# A minibinder against Methanobacterium photosystem reaction center subunit H

A binder at this site has to cover nonpolar side chains that lie among exposed backbone groups and charged residues. Burying the former releases water favorably, but any polar group buried alongside them needs a new partner. The target is photosystem reaction center subunit H from Methanobacterium, possibly a single domain of it, and the binder is an 87-residue miniprotein that meets it with two helices.

Target sequence: MKVSELMGRKVLDKNAMEIGKVSDVDLMPKEGIIDTITISTGEVWVRNRTFEIKPRDIQQVGDYLILNLEEAEIEGIFEEEEEKAPEKTRLTLTKED

Starting binder sequence: SNAERNQQLLAELLLEAILAFAEENIKEAAGDGPISEADARRVATETIREAVELNADSLGLSDAAVERNFGDAATRRIVDDIWRKLQ

The two are predicted to dock like this:
Amino acid sequence: MKVSELMGRKVLDKNAMEIGKVSDVDLMPKEGIIDTITISTGEVWVRNRTFEIKPRDIQQVGDYLILNLEEAEIEGIFEEEEEKAPEKTRLTLTKED
Amino acid sequence: SNAERNQQLLAELLLEAILAFAEENIKEAAGDGPISEADARRVATETIREAVELNADSLGLSDAAVERNFGDAATRRIVDDIWRKLQ
């Protein structure tokens, strides 16, 4: 299987909860290492978020990418990011006459 | 088995990274000119060995998966493919 086939692969947490999909794999060519894998939650969760994992966070790779993380741990990452970037979390809608 | 499938998919991820690393390392060794077959093969071989050393443990690859996918015979085949793509 090629890395391009990993792109878009559905991602589950360690409890088999759907988290999102693989959206990127980052390399450090000068160091000769695989650095991070980026997960996007857009289709699964209302909020279109991304987060990075290290290769060690992969529990299993097959038809799905299964992580060693729980959904609650991932949600905690997003909550910390919202505290640092509040302008992107505002819900602004509905003008009624 | 799931364990063998997981090991193979992780090894293929490392191989894809190795192909990218080798392309960069060969370009750097060649500079603006051509590179000899001997130099290109040496750089590719060194790239494979270094990348395995740096990444296999973090990917959780077993010694068996490393030998199967990056042992001497497998490395020669990868190097052959890299050289062929340069032609």

All structures and changes in binding described here are computed predictions, not measurements. Each candidate is made from the running best, initially the starting design, and compared with it. A mutation is carried forward only where stated.

## Helix 1 against the target's N-terminus and strands

The mutation p.Leu14Val is predicted to destabilize the complex. Binder Leu14 only grazes target Ile34, yet with valine the binder cannot be placed reliably. So marginal a contact hardly explains this, though valine's lower helix propensity may contribute.

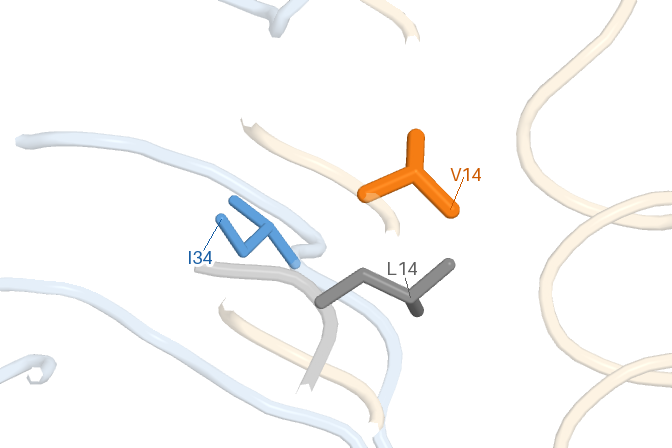
The p.Leu14Val site with target Ile34, showing the old side chain in gray, the new one in orange and the target residue in blue. Dashes in these pictures mark polar contacts in a single prediction; the description keeps to bonds found in a majority of the models.

Destabilization is also predicted for p.Glu16Gln. Binder Glu16 rests against target Val3, and the glutamine candidate has no dependable bound structure. Glutamine keeps the length but removes the charge, which suggests that an acid is useful near the target's N-terminus and Lys2.

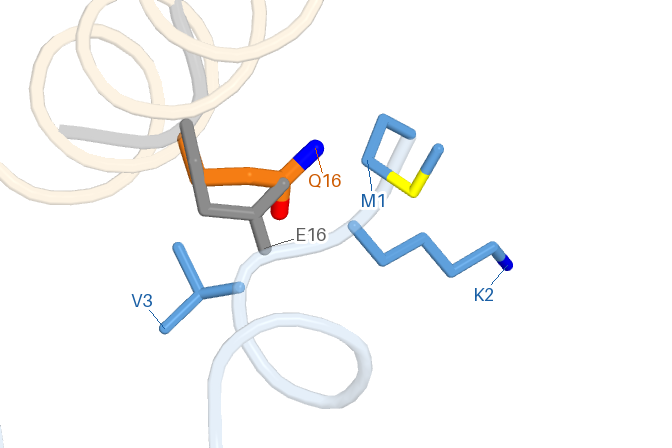
Mutation p.Glu16Gln beside target Met1, Lys2 and Val3.

With p.Leu9Ala, the predicted stability of the complex is essentially unchanged. Binder Leu9 touches target Met1 and Val61, whereas alanine reaches only Val61. The contact with Met1 from this position therefore seems dispensable. The running best keeps leucine.

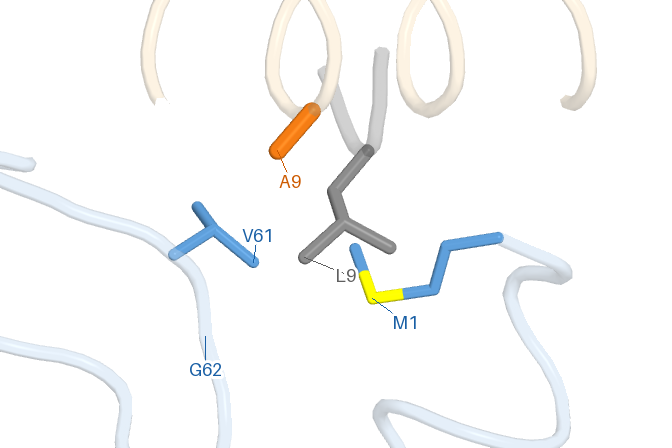
Mutation p.Leu9Ala with target Met1, Val61 and Gly62.

## The Leu27 to Ile34 stretch of the target

The candidate carrying p.Ala17Leu is predicted to form a less stable complex. Binder Ala17, on helix 1, sets its methyl group against target Leu27 and Ile34. Leucine leaves the binding mode uncertain, perhaps because the helix lies too close to these strand residues to admit more bulk.

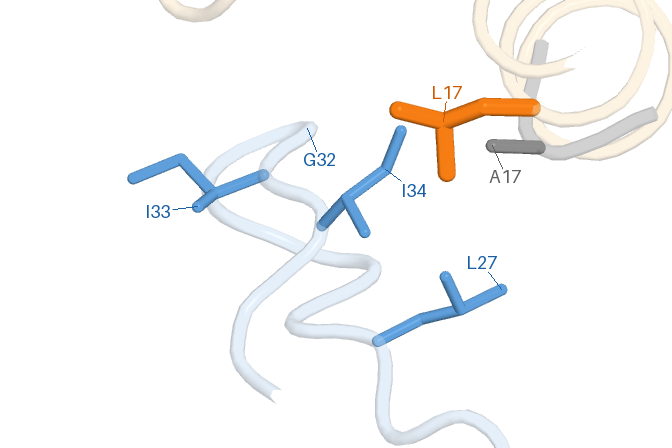
Mutation p.Ala17Leu among target Leu27, Gly32, Ile33 and Ile34.

On helix 2, p.Asn55Tyr is predicted to destabilize the complex. Binder Asn55 hydrogen-bonds to the backbone of target Gly32 and Ile34 while lying against Ile33. No trustworthy arrangement emerges with tyrosine, whose long aromatic side chain probably cannot stand in for a compact amide that both donates and accepts hydrogen bonds.

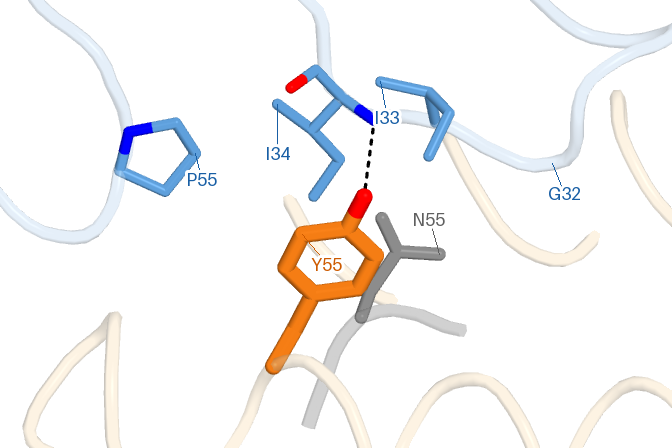
Mutation p.Asn55Tyr with target Gly32, Ile33, Ile34 and Pro55.

Back on helix 1, p.Phe21Asp lowers the predicted stability. The ring of binder Phe21 covers target Leu27, Pro29, Gly32 and Ile33, while the aspartate candidate has no well-defined interface. A short, charged side chain would presumably leave this nonpolar patch uncovered and be costly to strip of water.

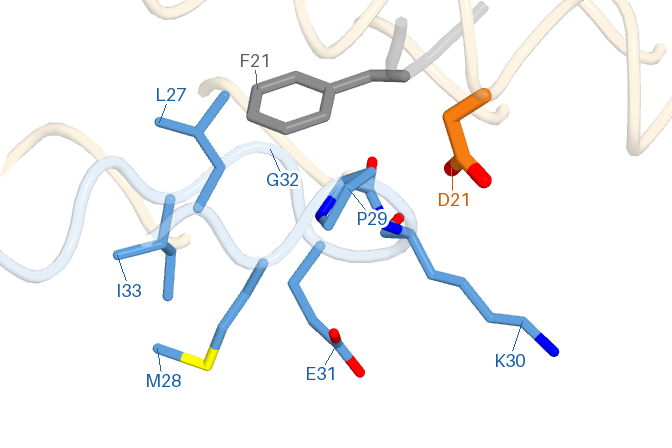
Mutation p.Phe21Asp facing the target segment from Leu27 to Ile33.

## Backbone groups at the target's N-terminus and Gly32 loop

The mutation p.Glu12Phe is expected to destabilize the complex. Binder Glu12, on helix 1, lies against target Met1 and hydrogen-bonds to its backbone. Phenylalanine's contacts cannot be assigned with confidence, but its ring cannot make that bond, which may account for the loss.

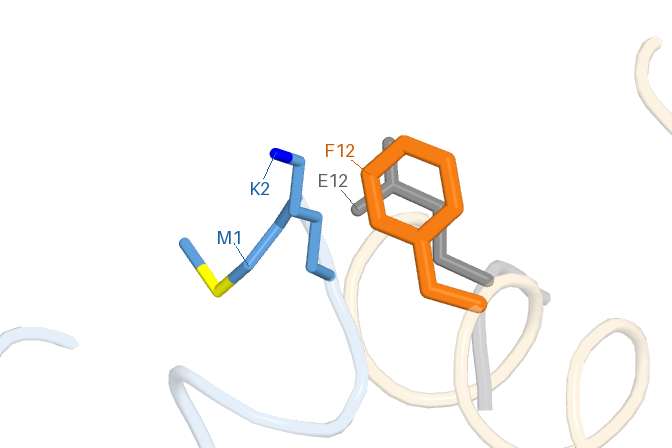
Mutation p.Glu12Phe beside target Met1 and Lys2.

For p.Asn55Trp, the prediction is a destabilized complex. The hydrogen bonds from binder Asn55 to the backbone of target Gly32 and Ile34 give way to an unresolved interface. Tryptophan, like tyrosine, has a hydrogen-bond donor, so size and geometry seem to matter more here than simply having one.

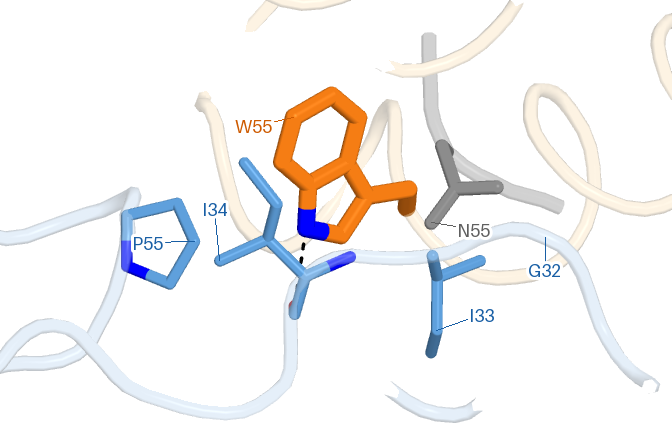
Mutation p.Asn55Trp with target Gly32, Ile33, Ile34 and Pro55.

The mutation p.Glu16Asp is predicted to stabilize the complex greatly. Where binder Glu16 only leans on target Val3, Asp16 touches both Lys2 and Val3 and hydrogen-bonds to the Val3 backbone. Val3 begins a target helix, where backbone NH groups typically lack partners, and a side chain shorter by one methylene plausibly puts the carboxylate in position to cap it. Together with the glutamine result, this suggests that both charge and reach count. This candidate becomes the running best, and Asp16 is carried forward.

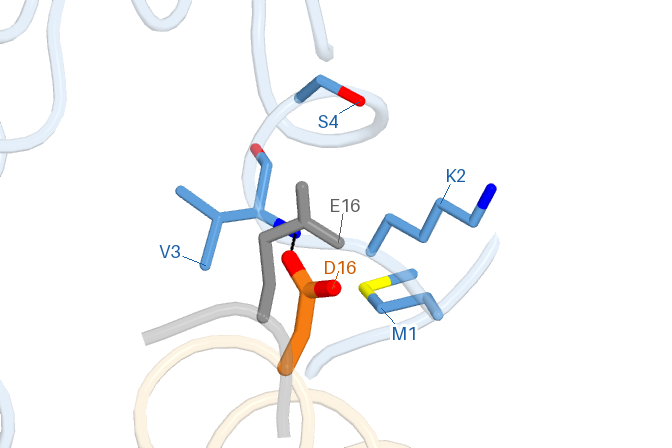
Mutation p.Glu16Asp beside target Met1, Lys2, Val3 and Ser4.

## The nonpolar face and its polar edge

A large destabilization is predicted for p.Phe21Leu. Binder Phe21 spans target Leu27, Pro29, Gly32 and Ile33, and leucine yields no convincing docked structure. Since both aspartate and leucine fall short, the patch appears to need the broad, flat ring, with hydrophobicity alone being insufficient.

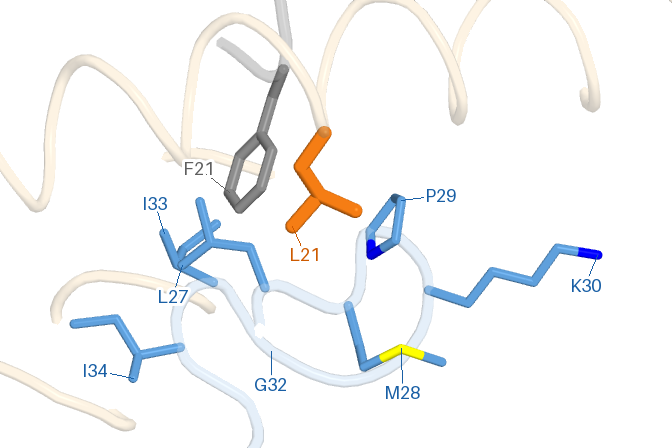
Mutation p.Phe21Leu facing target Leu27, Pro29, Gly32, Ile33 and their neighbors.

Applied now alongside Asp16, p.Asn55Tyr is predicted to destabilize the complex strongly. The binder again loses the amide that bonds to the backbone of target Gly32 and Ile34, and its placement is again uncertain. The added hydrogen bond on helix 1 apparently cannot compensate.

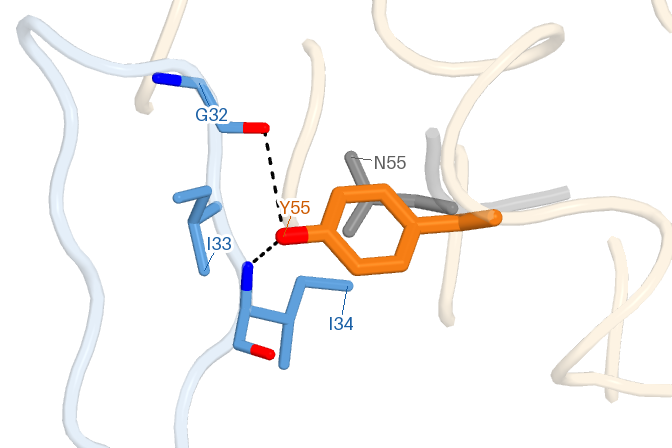
Mutation p.Asn55Tyr with target Gly32, Ile33 and Ile34.

With p.Leu10Ile, predicted stability falls sharply. Binder Leu10, on helix 1, sits against target Val61, but its isomer gives no reliable model of the complex. Branching next to the backbone may spoil the fit or strain the helix, although the contacts do not explain so large an effect.

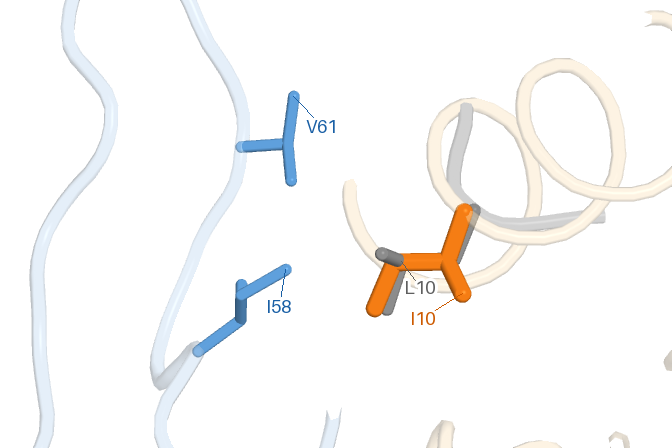
Mutation p.Leu10Ile near target Ile58 and Val61.

The p.Ala17Phe candidate is predicted to form a far less stable complex. Binder Ala17 fits against target Leu27 and Ile34, and phenylalanine, like leucine before it, leaves no clear binding mode. Both results point to a space too tight for a large side chain.

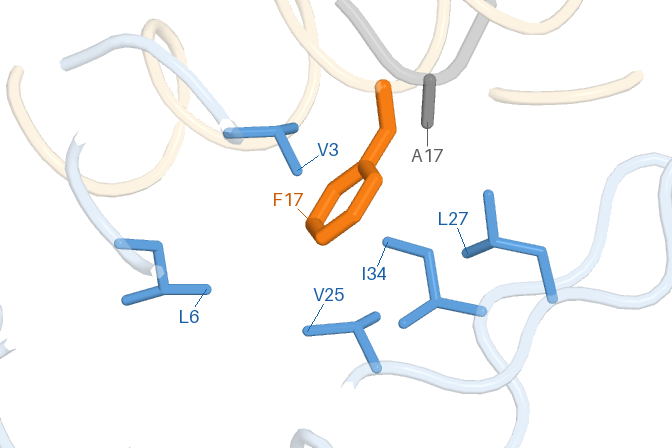
Mutation p.Ala17Phe among target Val3, Leu6, Val25, Leu27 and Ile34.

One turn along helix 1, p.Ala20Ile is predicted to stabilize the complex. Binder Ala20 scarcely reaches target Leu27, whereas isoleucine packs against it. Unlike position 17, this position seems to have room to fill, so the extra carbons probably bury more nonpolar surface. Ile20 joins Asp16 in the running best.

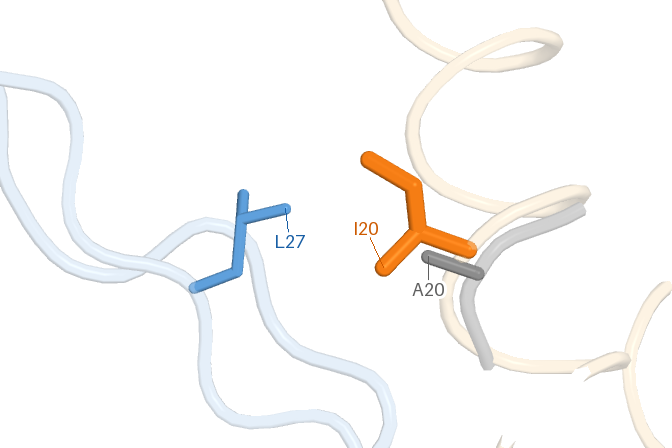
Mutation p.Ala20Ile beside target Leu27.

## The Pro55 to Gly62 stretch of the target

On helix 2, p.Ser58Asp raises the predicted stability of the complex. Both the old and the new binder residue make a backbone-to-backbone hydrogen bond with target Arg56, so the contacts leave the gain unexplained. Longer-range attraction to the arginine is possible, but no salt bridge is modelled. Asp58 is carried forward.

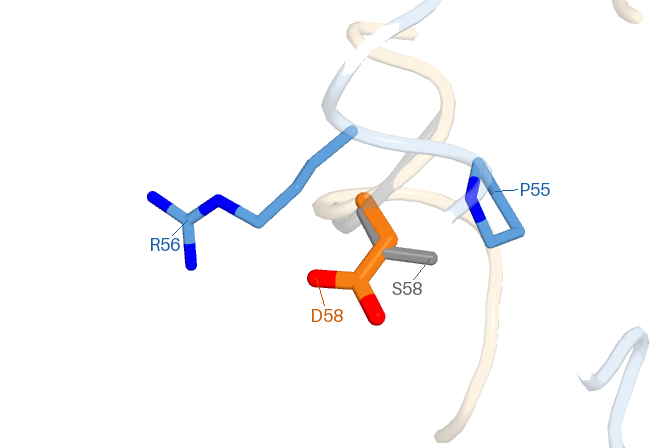
Mutation p.Ser58Asp beside target Pro55 and Arg56.

On helix 1, p.Leu9Phe is predicted to destabilize the complex severely. In the running best, binder Leu9 touches target Val61, and phenylalanine extends this to Gly62. Elsewhere, binder Asp16 gains a salt bridge with target Lys2, while binder Leu13 loses its packing against target Met1. Given that alanine is tolerated in the starting design, the ring's bulk may shift helix 1 at a cost that outweighs the new contacts. Leu9 stays.

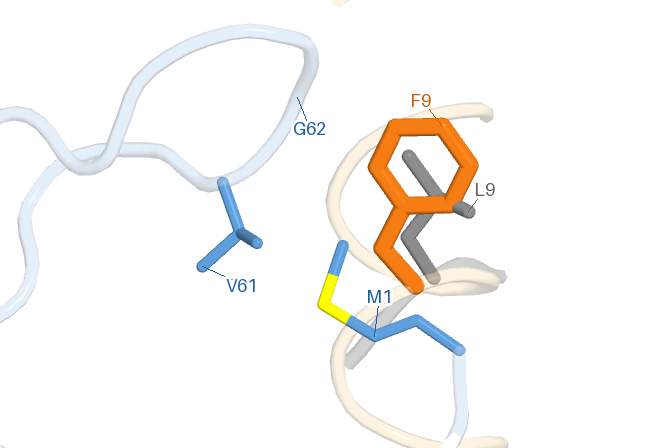
Mutation p.Leu9Phe with target Met1, Val61 and Gly62.

## The interface as a whole

The best design of the series is p.Glu16Asp/p.Ala20Ile/p.Ser58Asp. Its interface is modelled with confidence, and its complex is predicted to be far more stable than that of the starting design.

Final binder sequence: SNAERNQQLLAELLLDAILIFAEENIKEAAGDGPISEADARRVATETIREAVELNADDLGLSDAAVERNFGDAATRRIVDDIWRKLQ

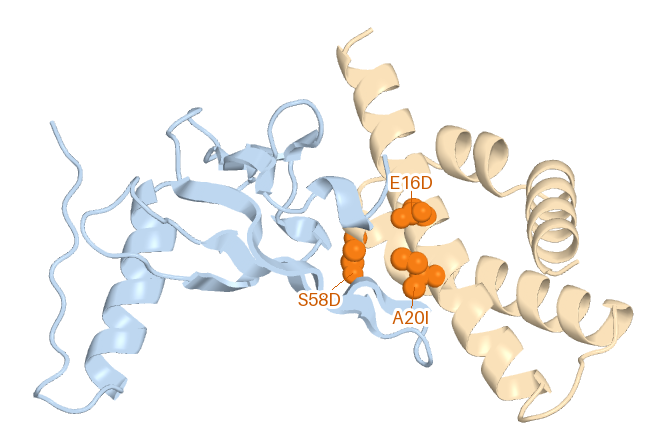
The whole final complex, with the target in pale blue, the binder in pale orange and the side chains that differ from the start as orange spheres.

The predictions favor a closely fitted nonpolar stripe on binder helix 1: Leu10 against target Val61, a small Ala17 against Ile34, a larger aliphatic Ile20 against Leu27, and an aromatic Phe21 across Leu27, Pro29, Gly32 and Ile33. Around it, they favor polar side chains that meet the target's backbone: binder Glu12 at Met1, the short acid Asp16 at Val3, and the compact amide Asn55 at Gly32 and Ile34. Aspartate is also preferred to serine at binder position 58, near target Arg56.

Other modelled contacts are untested by mutation. These include binder Asn6 with the backbone of target Val61, binder Leu13 with target Met1, Val3 and Leu6, binder Leu54 and Leu59 with target Ile33 and Pro55 respectively, and a salt bridge from binder Glu28 to target Lys30.

On the binder, the predictions argue against bulk at position 17, aromatic rings at 9, 12 and 55, β-branched replacements for the leucines at 10 and 14, a neutral amide at 16, and giving up the ring at 21.